User: The target is bacterial dihydrofolate synthase/folylpolyglutamate synthase: MRTAPTILLDGAHNPHGMTATVTALQEEFAFSKLVGVLAVLGDKDAAGLLELLEPVLDSLVVTRNSSPRAMPAEELAALAREVFGPDRVEVAEEMPDAIESAVAQAETDVPGELAGVGVLITGSVVTVADARRLLKR

The starting design is a 91-residue minibinder: SSNGKIILLLKGEDGEITLFVKQDKDGNPVFLIKEKGEPYKKEDPNMPDEELDKLLIKAGLIKESSSDEEKKLLRDIIRDVYNILKEQKNQ

Here is the predicted structure of the unmutated complex.
């Protein structure tokens, strides 16, 4: 029986804020596996965000949030593949599918009694707002 | 209900503080403020809207000139996550 992953909701949308997120991850948590869900607005430095996330995530699911200004998921995925490599990146067109995929990935191949697993949902306040509605039911 | 934990982390670009909503070691929801070089400070997420907005400004998430809709969205995120955790505690 697998343990449900910790869901970390993070509103970082620029490299400065993402640095704070990565620092908090390193100082506050000891995940054995961390899968990301990323959706950003089209005017953000997505490559900068991806570079900061790459060393702390095991894999990444890219998606879009509900904003009319959301970066299209395939555009974000192309950038993500350049930073993470294609084998570590999945694309989901909708947030519920992205979260489901990330949770499934986080639950796969988890060592027995080792530290827990997590899903980091990040890239925009809109991404967090969308995700928390899904977590409410 | 879920066995998983949910943690909210919010900080804007030039923010002086980071806001957290998480469970403490007993499983109770807590709203925490972190300022560089300071210990974590516990606050009430149901403080008056004006007071919560002051924290959101210090965190760099809004300005005084931000729209009422933008301010409400951030307040709702914090309060909603806190309530989700409260419901998980009761399960």
């Amino acid at each position: 029986m697998r343990t449900a992953p910790t869901i970390l909701l993070d509103g970082a949308h620029n490299p400065h804020g993402m640095t704070a997120t990565v620092t908090a991850l390193q100082e506050e948590f000891a995940f054995s596996k961390l899968v990301g869900v990323l959706a950003v607005l089209g005017d953000k430095d997505a490559a900068g965000l991806l570079e900061l996330l790459e060393p702390v995530l095991d894999s990444l699911v890219v998606t879009r949030n509900s904003s009319p200004r959301a970066m299209p998921a395939e555009e974000l995925a192309a950038l993500a593949r350049e930073v993470f490599g294609p084998d570590r990146v999945e694309v989901a067109e909708e947030m519920p599918d992205a979260i489901e995929s990330a949770v499934a990935q986080a639950e796969t191949d988890v060592p027995g009694e080792l530290a827990g697993v997590g899903v980091l949902i990040t890239g925009s306040v809109v991404t967090v707002a969308d995700a928390r509605r899904l977590l409410k039911r | 209900s879920s066995n998983g934990k949910i943690i909210l982390l919010l900080k804007g670009e030039d923010g002086e503080i980071t806001l957290f909503v998480k469970q403490d070691k007993d499983g109770n929801p807590v709203f925490l403020i972190k300022e560089k070089g300071e210990p974590y400070k516990k606050e009430d997420p149901n403080m008056p809207d004006e007071e919560l907005d002051k924290l959101l400004i210090k965190a760099g998430l809004i300005k005084e000139s931000s729209s009422d809709e933008e301010k409400k969205l951030l307040r709702d995120i914090i309060r909603d996550v806190y309530n989700i955790l409260k419901e998980q505690k009761n399960q």

How does it sit?

Advisor: All structures and binding outcomes here are computed, not measured. The binder's first strand pairs, backbone to backbone, with target Ile7, Leu9 and Gly11. Its second helix lies along the target from Val125 to Lys136.

User: Binder loop residue Gly4 grazes target Ala4 and Pro5. Does G4Y weaken or strengthen binding?

Advisor: It strengthens predicted binding, so this candidate becomes the parent sequence, the base for further edits. Tyr4 rests against target Pro5, Ile7, Val103 and Leu135, probably covering a hydrophobic patch that glycine leaves open.

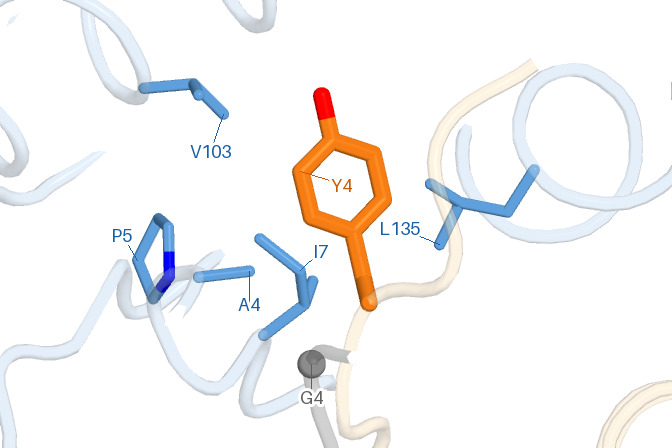
G4Y beside target Pro5, Ile7, Val103 and Leu135, with the old residue gray, the new orange and the target blue. These views use one predicted model apiece and draw its polar contacts as dashes; the text goes by what most predictions agree on, which may be fewer bonds.

User: Binder Lys5 touches target Thr6, and binder Leu9 pairs with target Leu9. Does K5P/L9F raise, lower or preserve binding?

Advisor: It raises modelled binding, and both edits stay. Pro5 keeps lysine's contacts, while Phe9 adds target Asp10, Thr21 and Ala24, though Tyr4 leaves target Leu135. Broader packing or a stiffer loop could be responsible.

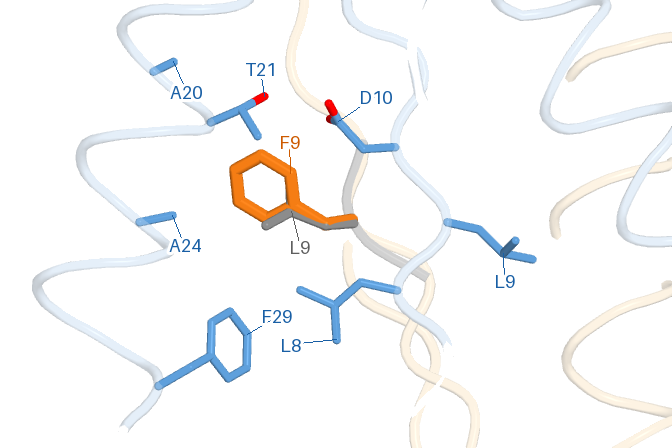
L9F near target Asp10, Thr21 and Ala24.

User: Binder Ile7 meets target Thr6, Leu8 and Phe29; helical Ile84 meets target Leu135 and Lys136. In which direction does I7L/I84E push binding?

Advisor: Sharply downward in the prediction. Leu7 loses target Thr6, and Glu84 only skims Lys136. A charge probably suits that nonpolar contact poorly, though neither edit is isolated.

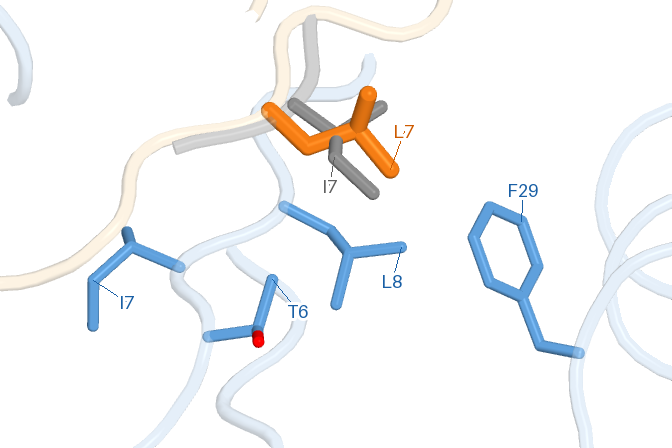
I7L with target Thr6, Leu8 and Phe29.

User: Binder Ile6 and Ile7 line the target strand, Leu74 touches target Val125, and Asp80 forms salt bridges with target Arg132 and Lys136. Does I6Y/I7A/L74V/D80V weaken or strengthen binding?

Advisor: It greatly weakens predicted binding, leaving no reliable placement. Disrupted strand packing and lost charge pairing may both contribute.

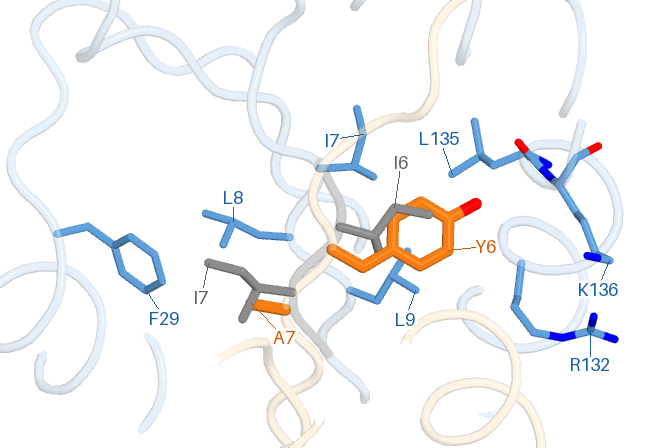
I7A and I6Y near target Leu8, Leu9, Phe29 and Leu135.

User: Binder Tyr4 covers the hydrophobic patch, loop residue Glu13 contacts target Asn14 and His16, and Asp80 has its salt bridges. Does Y4F/E13D/D80N raise, lower or preserve binding?

Advisor: It lowers computed binding. Phe4 still covers the patch, but Asp13 loses target His16 and Asn80 loses the bridges, the likelier costs.

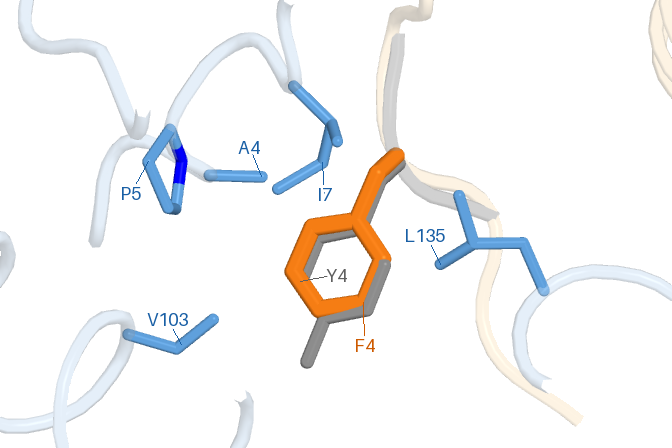
Y4F beside target Pro5, Ile7 and Val103.

User: The binder's helical Leu73 touches target Val125 and Ala129. Which way does L73M push binding?

Advisor: Nowhere; the prediction stays about level, and the parent sequence stands. Methionine reaches the same residues, apparently an equivalent nonpolar contact.

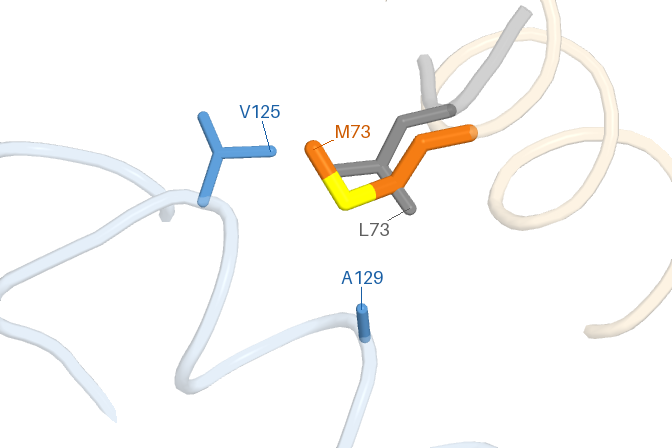
L73M with target Val125 and Ala129.

User: Binder Tyr4 lies on target Pro5, Ile7 and Val103, and Ile84 on target Leu135 and Lys136. Does Y4I/I84A weaken or strengthen binding?

Advisor: It weakens expected binding severely. Ile4 retains only target Ile7, and Ala84 makes no lasting contact. Both smaller side chains seem to lack reach.

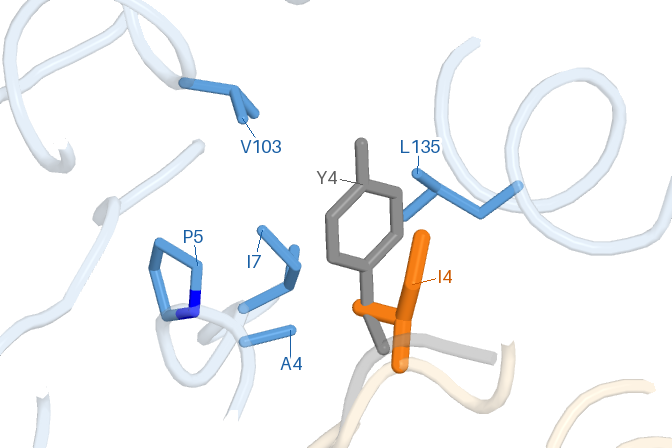
Y4I near target Pro5, Ile7 and Val103.

User: Leu10, on the binder's first strand, just brushes target Gly11. Indicate whether L10K raises, lowers or preserves binding.

Advisor: It lowers predicted binding greatly, with no dependable bound arrangement. The target contacts don't explain this; leucine may support the binder's own core, where a charge would be costly.

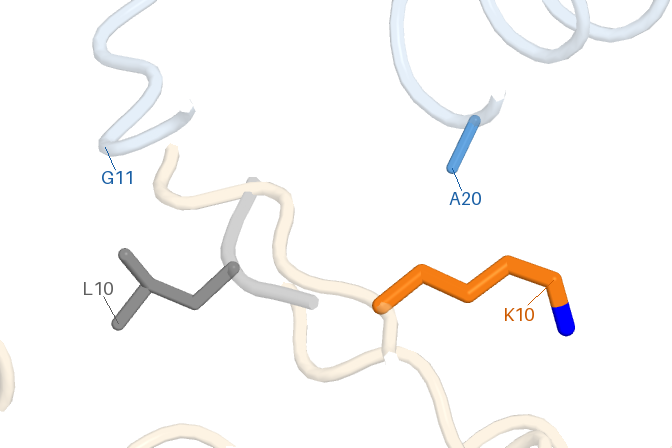
L10K overlaid on the parent's pose, near target Gly11 and Ala20.

User: Binder Val30 and Phe31, on the third strand, and loop residue Leu61 lack stable target contacts; Asp80 pairs with target Arg132 and Lys136. In which direction does V30I/F31A/L61V/D80H push binding?

Advisor: Upward in the model, giving a new parent sequence. His80 touches both partners and hydrogen-bonds to Arg132, while the other three stay off the interface. Binder Phe9 gains a backbone bond to target Gly11 and Lys11 a salt bridge to target Asp10, though binder Glu13 loses its contacts. The strand may seat better, but no single edit can be credited.

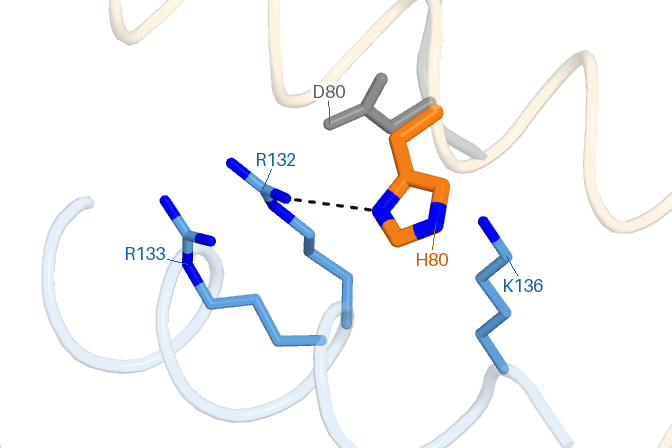
D80H beside target Arg132 and Lys136.

User: Binder Tyr4 occupies its patch, while loop Gly37 and helical Asp68 are off the interface. Does Y4I/G37D/D68E weaken or strengthen binding?

Advisor: It weakens modelled binding markedly. Ile4 only grazes the patch, and the new bonds to target Asp10 and Gly11 vanish. Both candidates with Ile4 fare badly, suggesting the ring matters, although each carries other edits.

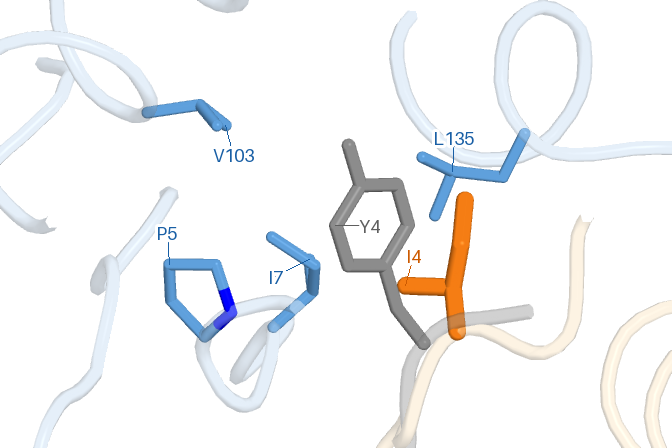
Y4I with target Pro5, Ile7 and Leu135.

User: Binder loop residue Gly15 skims target His16, Gly17 and Ala20; His80 holds target Arg132 and Lys136; Val81 brushes target Leu9 and Arg132. Does G15H/H80E/V81W raise, lower or preserve binding?

Advisor: It lowers computed binding steeply, and no trustworthy pose emerges. Tryptophan may crowd the interface, or the loop may need glycine's flexibility.

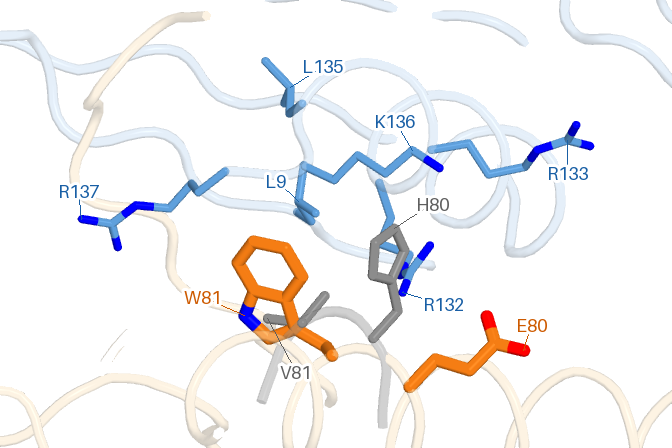
H80E and V81W near target Leu9, Arg132 and Lys136.

User: Binder Phe9 now rests on target Leu8, Asp10 and Phe29. Which way does F9Y push binding?

Advisor: Downward, by prediction. Tyr9 meets target Ala24 instead and loses the backbone bond to Gly11, while binder Lys11 loses its salt bridge. Accommodating the hydroxyl probably shifts the ring and strand.

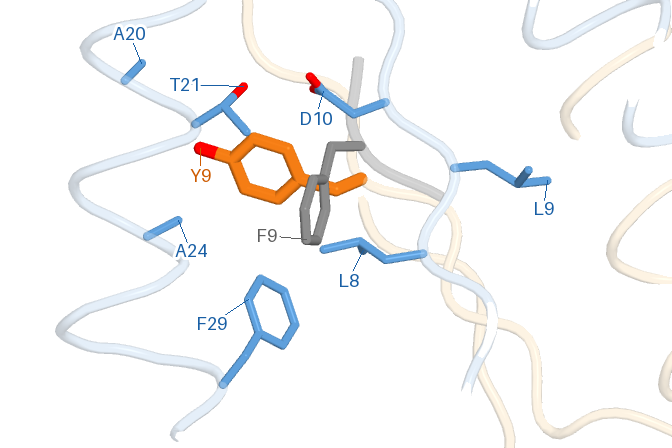
F9Y among target Leu8, Asp10, Ala24 and Phe29.

User: Binder Ser2 is off the interface, Lys11 bonds to target Asp10, Gly17 and Thr21, and second-strand Phe20 grazes target Glu28. Does S2P/K11H/F20K weaken or strengthen binding?

Advisor: It strengthens predicted binding, and all three edits join the parent sequence. His11 hydrogen-bonds to target Asp10 and Thr21 and nestles against Gly11, Ala12 and Gly17. Lys20 forms a salt bridge with target Glu28, while Pro2 remains uninvolved. Closer fit and complementary charge plausibly share the gain.

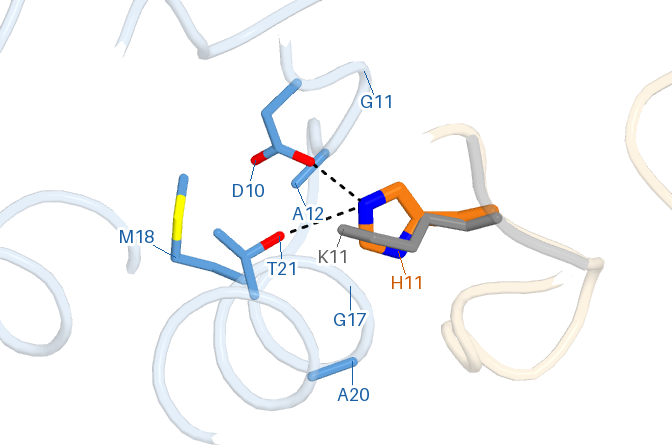
K11H beside target Asp10, Gly17 and Thr21.

User: Binder Pro5 touches target Thr6, Phe9 target Leu8, Asp10, Ala24 and Phe29, and His80 target Arg132 and Lys136. Does reverting them with P5K/F9L/H80D raise, lower or preserve binding?

Advisor: It roughly preserves expected binding, so the parent sequence stands. Leu9 keeps the backbone bonds without the ring's packing, Lys5 matches proline's contacts, and Asp80 restores the salt bridges. Gains and losses may cancel.

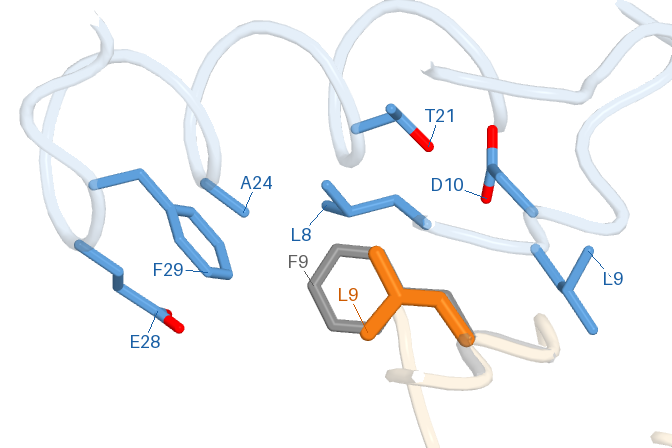
F9L near target Leu8, Asp10, Ala24 and Phe29.

User: Binder Ile7 and Phe9 share target Leu8 and Phe29, Ile77 meets target Val128 and Ala129, and Ile84 target Lys136. In which direction does I7L/F9M/I77L/I84V push binding?

Advisor: Nowhere much in the model, and the edits aren't kept. Strand pairing survives with less packing, Leu77 meets target Val128 and Arg132, and Val84 brushes target Leu135. Nonpolar swaps seem tolerated, which points to Glu84 in the earlier I7L/I84E loss.

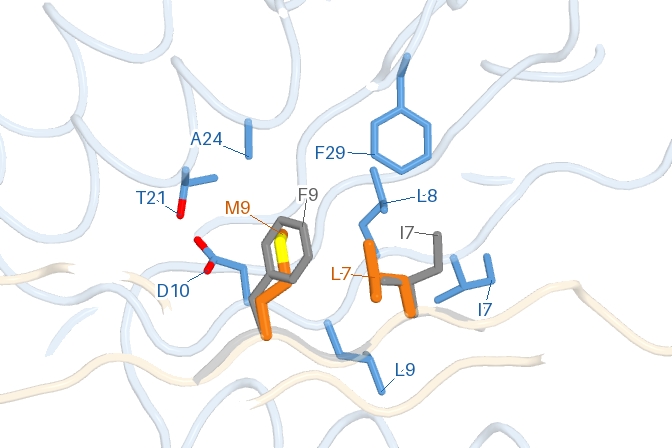
F9M and I7L with target Leu8, Asp10 and Phe29.

User: Binder loop residues Asn3 and Asp14 skim target Arg137 and His16 respectively, and Leu74 touches target Val125. Does N3T/D14E/L74V weaken or strengthen binding?

Advisor: Neither; predicted binding is steady, and the parent sequence stays. Thr3, Glu14 and Val74 lightly touch target Ala4, His16 and Val125 respectively, suggesting peripheral roles.

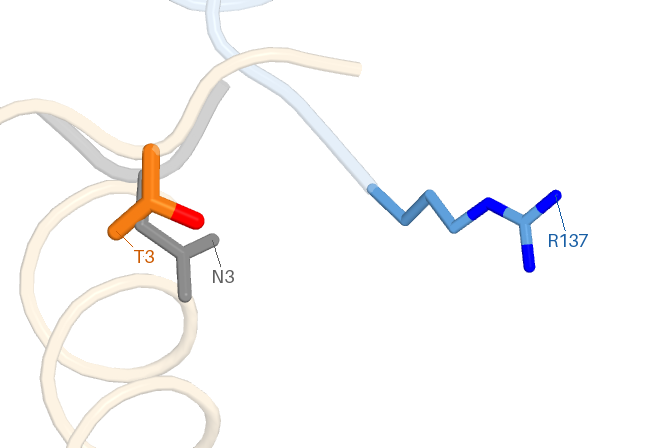
N3T near target Arg137.

User: Binder Tyr4 covers target Pro5, Ile7, Val103 and Leu135. Does Y4F alone raise, lower or preserve binding?

Advisor: It essentially preserves computed binding, and Tyr4 stays. Phe4 keeps those contacts and adds target Ala4, so the hydroxyl looks dispensable. The earlier Y4F/E13D/D80N loss probably comes from its other edits.

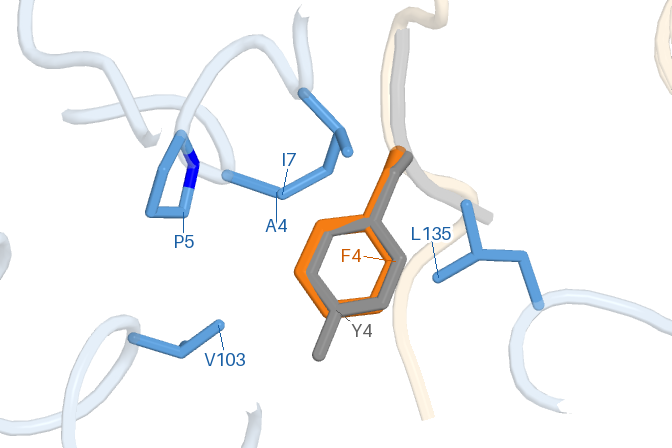
Y4F beside target Ala4, Pro5, Ile7, Val103 and Leu135.

User: Which design is best overall?

Advisor: The candidate carrying S2P/G4Y/K5P/L9F/K11H/F20K/V30I/F31A/L61V/D80H, with a confidently modelled interface and far better predicted binding than the start: SPNYPIILFLHGEDGEITLKVKQDKDGNPIALIKEKGEPYKKEDPNMPDEELDKLLIKAGVIKESSSDEEKKLLRDIIRHVYNILKEQKNQ

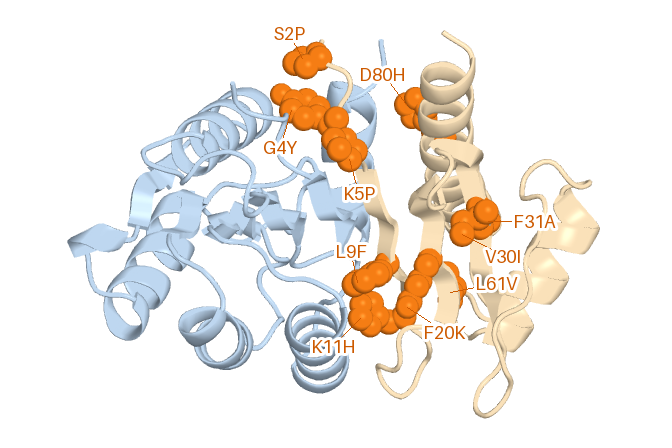
The final complex, with the target pale blue, the binder pale orange and side chains changed from the start as orange spheres.

User: What does this target want from a binder?

Advisor: The predictions favor a strand, binder positions 5 to 9, paired with the target's backbone, and an aromatic ring at position 4 over target Pro5, Ile7, Val103 and Leu135. They favor nonpolar side chains at binder positions 6 to 10 and along the helix at 73, 77 and 84, with some freedom in shape.

Among polar contacts, they favor binder His11 by target Asp10 and Thr21, Lys20 opposite target Glu28, and histidine or aspartate at 80 facing target Arg132 and Lys136, though that evidence comes from grouped edits. They disfavor tyrosine at binder position 9 and lysine at 10, and probably isoleucine at 4 and glutamate at 84.